# Designing an antibody Fv against bacterial glutaredoxin

Target, bacterial glutaredoxin: MKKVTVYTMNCCPYCTAAKKLLQQKGLTFEEVLVAEDDDATWKRLEKETGFKSMPQIFIGEKFVGGYTELARLDQSGELDELVK

Starting Fv, numbered sequentially along each chain: VH: QVQLVQSGAEVKKPGSSVKVSCKASGYSFTNDIMHWVRQAPGQGLEWMGWIYVWDGDTQYNEKFKGRVTITADKSTSTAYMELSSLRSEDTAVYYCARNDGSEMYWGQGTTVTVSS VL: DIQMTQSPSSLSASVGDRVTITCKASQNIRSQLAWYQQKPGKAPKSLISSADNLQSGVPSRFSGSGSGTDFTLTISSLQPEDFATYFCQQKFNDSPTFGQGTKVEIK

Folding the sequences together gives this model.
């Protein structure tokens, strides 16, 4: 099983939704909570992924997107394949 | 493909309650968040609250806390917003809206008129 | 709550004009800002997410910029269908709020 990593922020409903979706699928994940004023981490993530919002979700080394992309992968059955 | 279809217009007396429905299709309703937003005549948009449908977790705008209740029925893919103790200033168009993290999809709106 | 203040409240413009609308947040919201267009009697329509990310199907004459507290929506060459009210919204926290709106009217 590949490691799932979820970068989150405080007071983030879609961060909560992403974690709940993974939990409902029985998938373990590491949460990395990014402080609102942690400019370096926010900028590094944007440079790596092109995304400016949270959550940012990785399966192994692969960036898969935010909540919308995770939900779509789950709905298509691709999420189960990606974590293998 | 995402469609949010709301219940019809309502005329209410002050002090009563209104319950607006929002039927969703075209996405995974149960694993998503539904927002409620209102707009008084000639005014801006005002966020009322949201619900995470799966577990019923809610967050409300403090302005409406104590008067607003947001619920969802997973079996019918329908969200509800109930506003109690209606006042004339609650006259507005009420929208349900789904935010998929990047885009907001809106219902057609439900006009609620509060008058004596 | 995070307050969102738009400027101007209204403006008059001609077809072909460059239109600039600003939105100011009461605190740092990074890039967690969306822009919407609303025509009379209609629900709002998404234009821009994450401050500068143009939504699918939105004409390229629309653009967004800014981060932190100061944000701008620009229409490079106003078209007849662009006469509408525009709203910003912060999505930084679990209690999202809207700006008061900017009405763009025909001159």
């Amino acid at each position: 099983m590949k490691k799932v990593t979820v970068y989150t922020m405080n007071c983030c409903p879609y961060c909560t939704a992403a974690k709940k979706l993974l939990q409902q699928k029985g998938l373990t994940f590491e949460e990395v909570l990014v402080a609102e004023d942690d400019d370096a981490t926010w900028k590094r993530l944007e440079k790596e992924t092109g995304f400016k919002s949270m959550p940012q979700i990785f399966i192994g080394e692969k960036f898969v997107g935010g909540y919308t992309e995770l939900a779509r992968l789950d709905q298509s059955g691709e999420l189960d394949e990606l974590v293998k | 493909q995402v469609q949010l279809v709301q219940s019809g217009a309502e005329v209410k007396k002050p002090g009563s309650s209104v319950k607006v429905s929002c039927k969703a299709s075209g996405y995974s309703f149960t694993n998503d968040i539904m927002h409620w937003v209102r707009q008084a005549p000639g005014q801006g948009l005002e966020w009322m609250g949201w619900i995470y449908v799966w577990d019923g977790d809610t967050q409300y705008n403090e302005k409406f806390k104590g008067r607003v209740t947001i619920t969802a029925d997973k079996s019918t893919s329908t969200a509800y917003m109930e506003l109690s103790s209606l006042r004339s200033e609650d006259t507005a168009v009420y929208y349900c809206a789904r935010n998929d993290g990047s885009e907001m999809y809106w219902g057609q709106g439900t006009t609620v008129t509060v008058s004596s | 709550d995070i307050q969102m203040t738009q400027s101007p409240s209204s403006l008059s413009a001609s077809v072909g004009d460059r239109v600039t609308i600003t939105c100011k947040a009461s605190q740092n919201i990074r890039s967690q800002l969306a822009w919407y267009q609303q025509k009379p009697g209609k629900a709002p329509k998404s234009l821009i997410s994450s401050a500068d990310n143009l939504q699918s199907g939105v004409p390229s004459r629309f653009s967004g910029s800014g981060s932190g507290t100061d944000f701008t929506l620009t229409i490079s060459s106003l078209q007849p269908e662009d006469f509408a009210t525009y709203f910003c919204q912060q999505k930084f926290n679990d209690s999202p709020t809207f700006g008061q709106g900017t009405k763009v009217e025909i001159k």

All structures and binding effects here are inferred by computation rather than observed.

## Trial 1: VH G101F

VH G101, in CDR-H3, only grazes target Y14 and T68. Does G101F improve on the parent sequence, the best design so far?

Prediction: No, it is on par, and the parent stays. F101 rests against target F51 and gains a backbone hydrogen bond to T68, but VH D100 loses its own, so the changes may cancel.

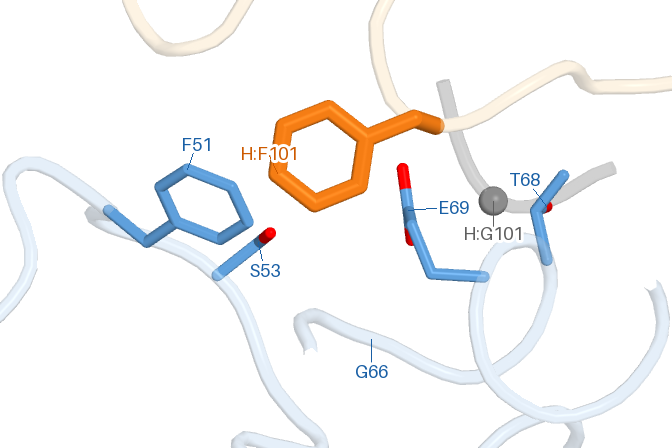
VH G101F near target F51 and T68, with the old side chain gray, the new one orange and target residues blue. Throughout, dashed lines are the polar contacts of just the one model drawn; the discussion ignores those that don't recur across predictions.

## Trial 2: VH Y52K

VH Y52, in CDR-H2, lies against target helix residues A17 and K20. Does Y52K hurt binding?

Prediction: Yes, badly, and it is dropped. The complex cannot be modelled reliably. Lysine plausibly gives up the ring's fit while bringing positive charge toward K20.

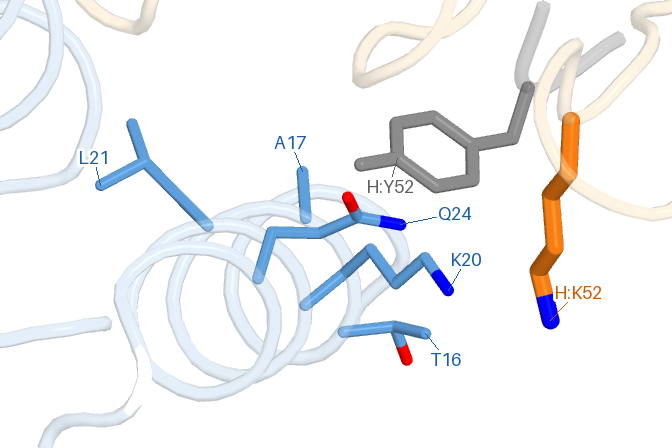
VH Y52K near target A17 and K20.

## Trial 3: VL R30Y

VL R30, in CDR-L1, forms a salt bridge with target D39, hydrogen-bonds to the E36 backbone and leans on W42. Might R30Y bind more poorly?

Prediction: Yes, far more poorly, so R30 stays. No dependable pose emerges, but this acidic patch probably needs a positive charge that tyrosine lacks.

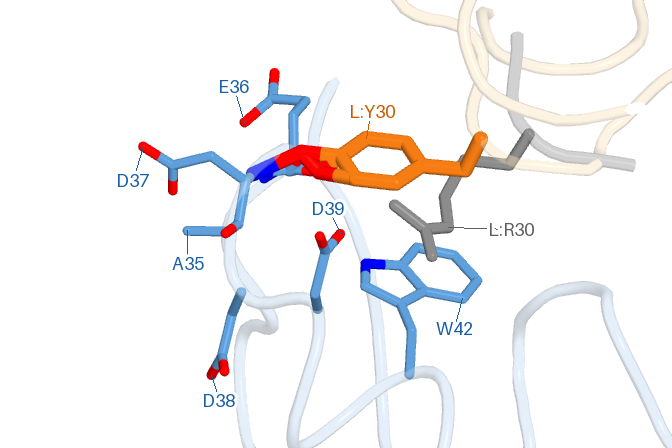
VL R30Y near target E36, D39 and W42.

## Trial 4: VH D100I

VH D100, in CDR-H3, touches target T68 and makes a backbone hydrogen bond to it. What is the binding consequence of D100I?

Prediction: Greatly enhanced binding, making this the parent sequence. I100 only brushes T68, while a backbone hydrogen bond from VL S50 to target K52 replaces VL S31's packing there. These contacts hardly explain the gain; removing a charge that is costly to bury may contribute.

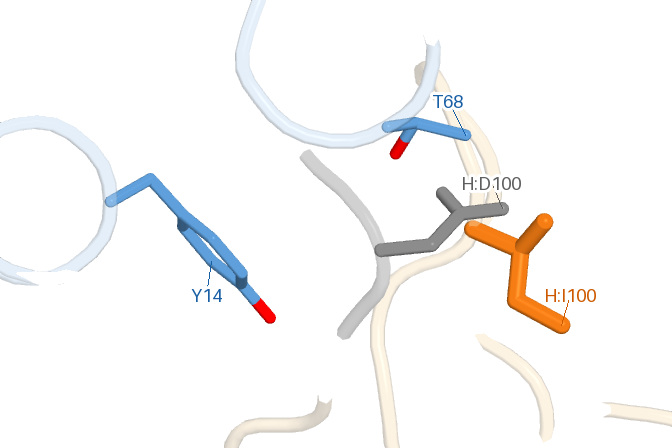
VH D100I near target Y14 and T68.

## Trial 5: VH D57E, N99D and G101F

In CDR-H2, D57 pairs with target K20. In CDR-H3, N99 lies against target Y14, and G101 now makes a backbone hydrogen bond to T68. Is there any benefit from these substitutions?

Prediction: Yes, a clear benefit, and all three are carried forward. E57 keeps the salt bridge, D99 adds a hydrogen bond to Y14, and F101 settles against Y14 and S53. Fuller engagement of Y14 may help, but no one substitution can take the credit.

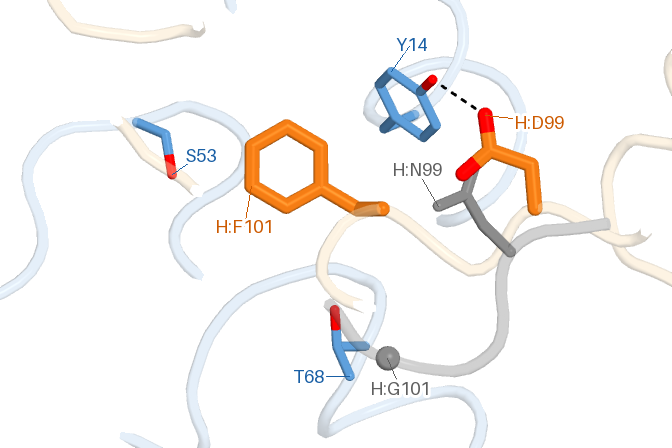
VH G101F and N99D near target Y14, S53 and T68, with the old binder overlaid on the new pose.

## Trial 6: VH V53I

VH V53, in CDR-H2, has no lasting target contact. Does V53I render the binder less effective?

Prediction: No, more effective, and it joins the parent sequence. I53 makes no steady contact either, but VH Y27 now meets target Q75 and VH I100 reaches A71, while two VL contacts lapse. The effect is presumably indirect, through loop positioning.

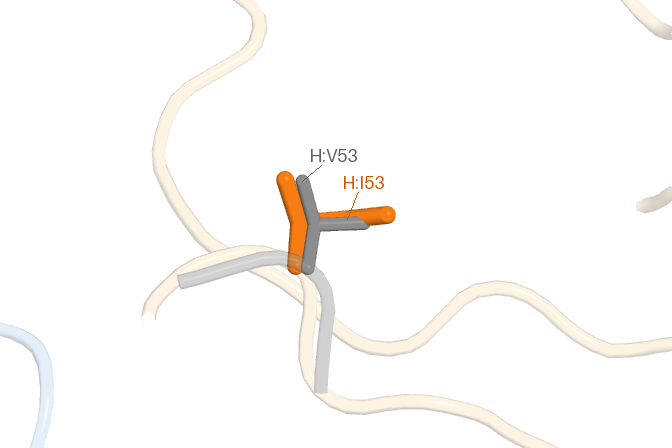
VH V53I, with no target residue close enough to draw.

## Trial 7: VH F101I

VH F101 sits against target Y14 and S53. Is F101I an improvement?

Prediction: No, it is a large step backward and is discarded. I101 leaves Y14 and scarcely reaches S53, and VH Y27 and S28 lose target Q75. A branched side chain apparently cannot replace the flat ring in this parent.

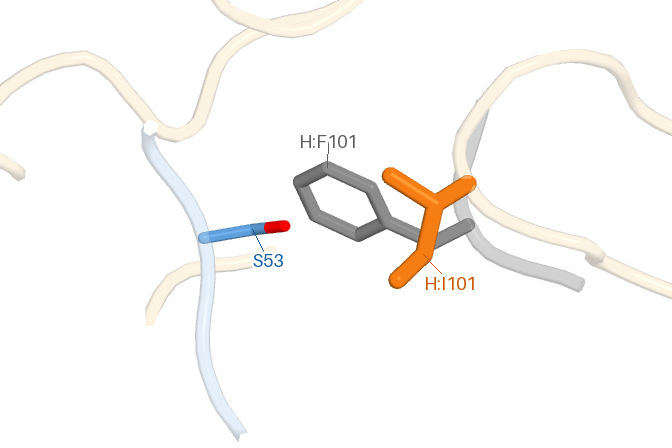
VH F101I near target S53, with the old binder overlaid on the new pose.

## Trial 8: VL Q32R

VL Q32, in CDR-L1, touches target S53 and hydrogen-bonds to the M54 backbone. Does Q32R hurt binding?

Prediction: Yes, it hurts, so Q32 stays. R32 keeps the hydrogen bond but leaves S53, and VL R30 loses its salt bridge to target D39. The larger, charged side chain may unsettle its neighbor.

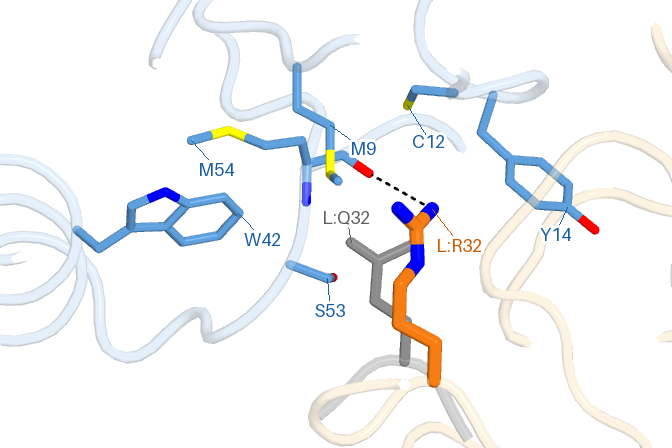
VL Q32R near target S53 and M54.

## Trial 9: VL K91S

VL K91, in CDR-L3, rests on target Y14. Might K91S bind more poorly?

Prediction: Yes, much poorer binding is expected, and K91 is kept. S91 has no stable target contact, and several VH contacts rearrange. Serine is probably too short to reach the ring.

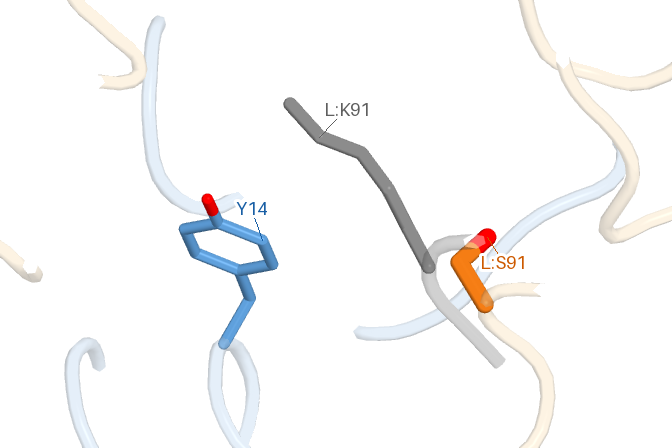
VL K91S near target Y14.

## Trial 10: VH N31H, VH I100A and VL K91R

VH N31, in CDR-H1, touches target L21 and hydrogen-bonds to Q24. VH I100 now covers target Y67, T68, A71 and R72, while VL K91 meets Y14. What do these substitutions do to binding?

Prediction: They sharply reduce it, and none is kept. H31 trades the Q24 bond for a backbone bond to Y67, A100 retains only a backbone bond to T68, and R91 skims Y14. Lost packing is a plausible cause, though the effects cannot be separated.

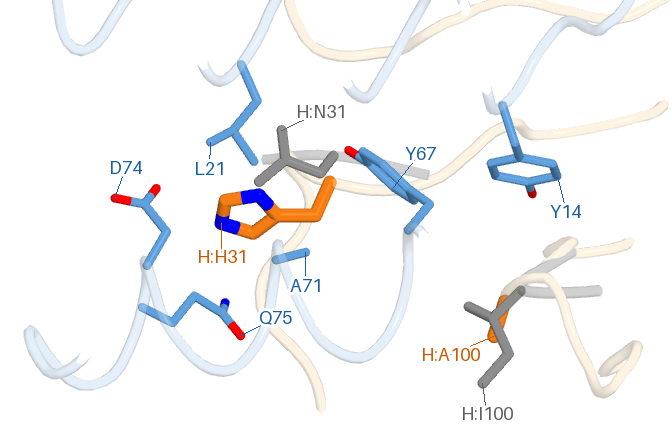
VH N31H and I100A near target L21, Y67 and A71, with the old binder overlaid on the new pose.

## Trial 11: VH S28N, E57D and D99P

S28, in CDR-H1, makes a backbone hydrogen bond to target Q75. E57 pairs with target K20, and D99 hydrogen-bonds to Y14. Does this set bring any benefit?

Prediction: None; it is a major liability and is set aside. D57 keeps the salt bridge, but N28 only grazes D74 and Q75, and P99 touches Y14 without bonding. Either lost hydrogen bond, or proline's rigidity, could be responsible.

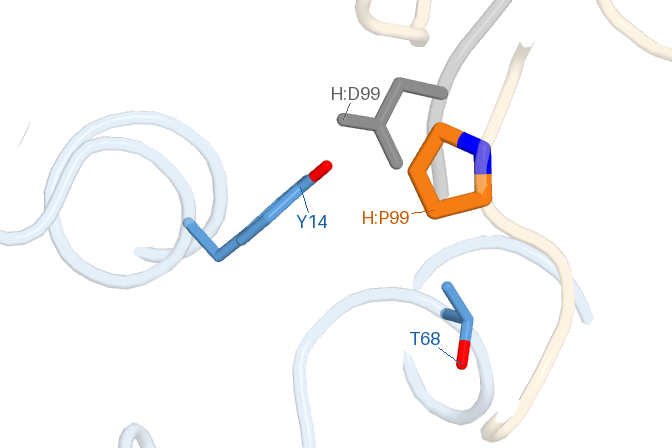
VH D99P near target Y14 and T68.

## Trial 12: VH E57R, VH I100Y and VL Q32H

VH E57 pairs with target K20, VH I100 covers the helix around T68, and VL Q32 engages S53 and M54. Do these substitutions make the binder less effective?

Prediction: Yes, less effective, so the parent stands. H32 adds contacts with target M9 and W42, and Y100 bonds to Q75 but covers less of the helix. R57 loses the salt bridge and may repel K20, though its share of the loss is unknown.

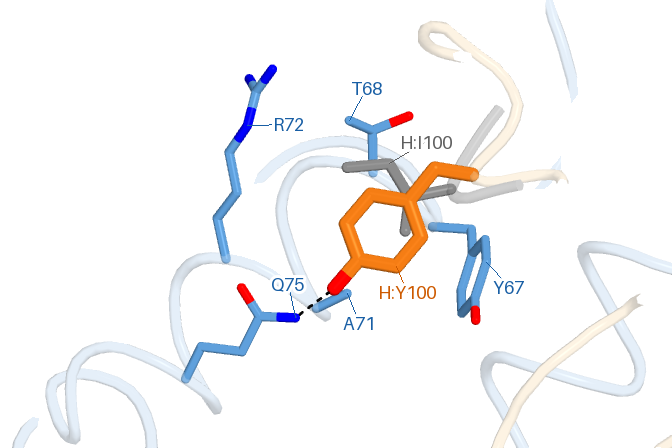
VH I100Y near target T68, A71 and Q75.

## Trial 13: VH S28N, VH Y52W and VL D94E

VH S28 bonds to target Q75. VH Y52 spans target P13, T16, A17 and K20, hydrogen-bonding to the P13 backbone. VL D94, in CDR-L3, bonds backbone to backbone with target C11. Is this variant an improvement?

Prediction: No, it is a big step backward and is abandoned. N28 hardly reaches Q75, W52 keeps only K20, and E94 merely touches C11. All three lose hydrogen bonds, so any could contribute.

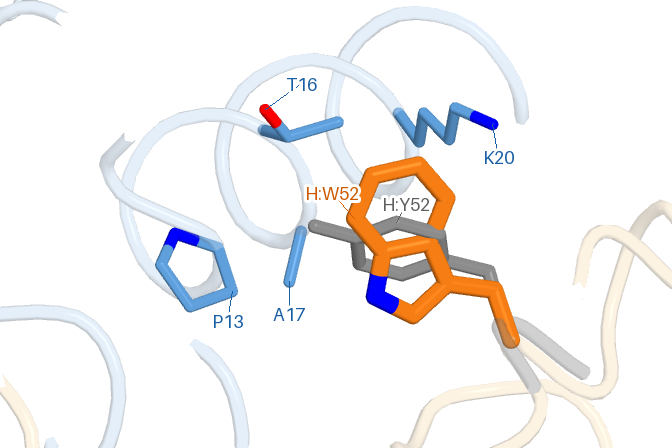
VH Y52W near target P13, T16, A17 and K20.

## Trial 14: VH F101N

VH F101 contacts both target Y14 and S53. Does F101N hurt binding?

Prediction: Yes, severely, so F101 remains. N101 keeps Y14 but not S53, and VH Y27 and S28 lose target Q75. Together with F101I, this suggests that the ring matters here, although it brought no gain alone in the starting design.

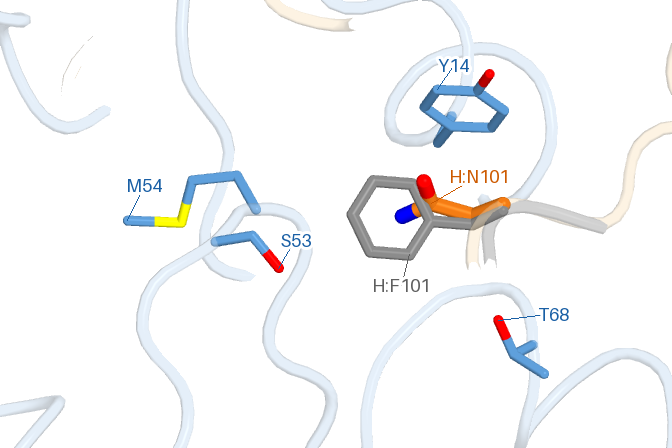
VH F101N near target Y14 and S53.

## Trial 15: VH D55N

VH D55, in CDR-H2, forms a salt bridge with target K20. Might D55N bind more poorly?

Prediction: Yes, poorer binding is expected, and D55 stays. N55 holds no steady target contact. Since asparagine is similar in size, the missing charge is the likely cause.

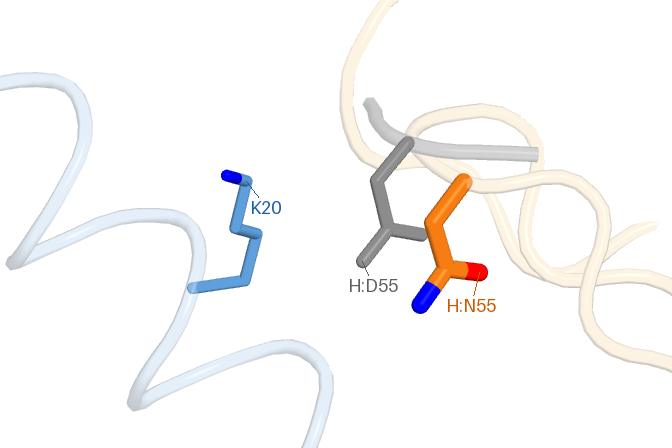
VH D55N near target K20.

## Trial 16: VH Y27V

VH Y27, in CDR-H1, lies against target Q75. How does Y27V affect binding?

Prediction: Binding is greatly reduced, and Y27 is retained. V27 still touches Q75, but VH S28 loses its bond there, and VH D32 loses its packing and backbone bond with target Y67. The ring may brace the loop.

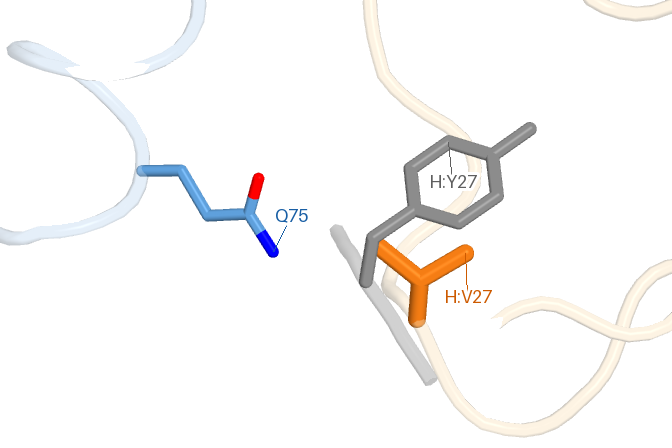
VH Y27V near target Q75.

## What this target wants

The best design carries VH V53I, D57E, N99D, D100I and G101F, and is predicted to bind far better than the start.

Final sequence: VH: QVQLVQSGAEVKKPGSSVKVSCKASGYSFTNDIMHWVRQAPGQGLEWMGWIYIWDGETQYNEKFKGRVTITADKSTSTAYMELSSLRSEDTAVYYCARDIFSEMYWGQGTTVTVSS VL: DIQMTQSPSSLSASVGDRVTITCKASQNIRSQLAWYQQKPGKAPKSLISSADNLQSGVPSRFSGSGSGTDFTLTISSLQPEDFATYFCQQKFNDSPTFGQGTKVEIK

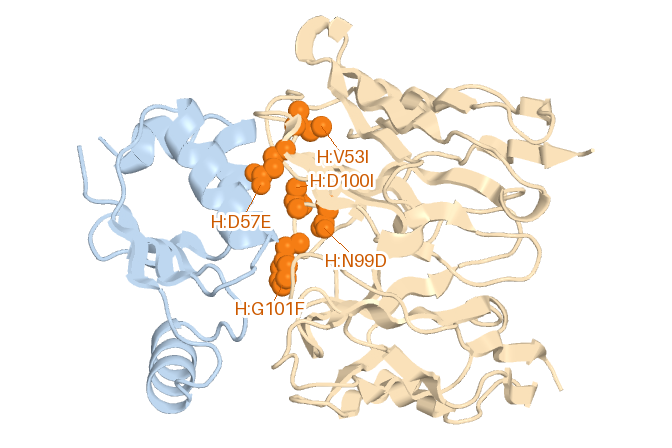
The final complex, with the target pale blue, the binder pale orange and the changed side chains as orange spheres.

The predictions favor surrounding target Y14 with an aromatic ring at VH 101, a hydrogen-bonding aspartate at VH 99 and a long lysine at VL 91. They favor isoleucine at VH 100 against the T68 helix, tyrosine at VH 52 along P13 to K20, and, apparently for loop support, VH Y27 and I53. Charges should complement the target: acids at VH 55 and 57 for K20, and arginine at VL 30 for D39.

They disfavor removing those charges, putting lysine at VH 52 or arginine at VL 32, and shrinking VH Y27, VH F101 or VL K91. Evidence for VH 57 and 99 is less certain, because those positions change only alongside others.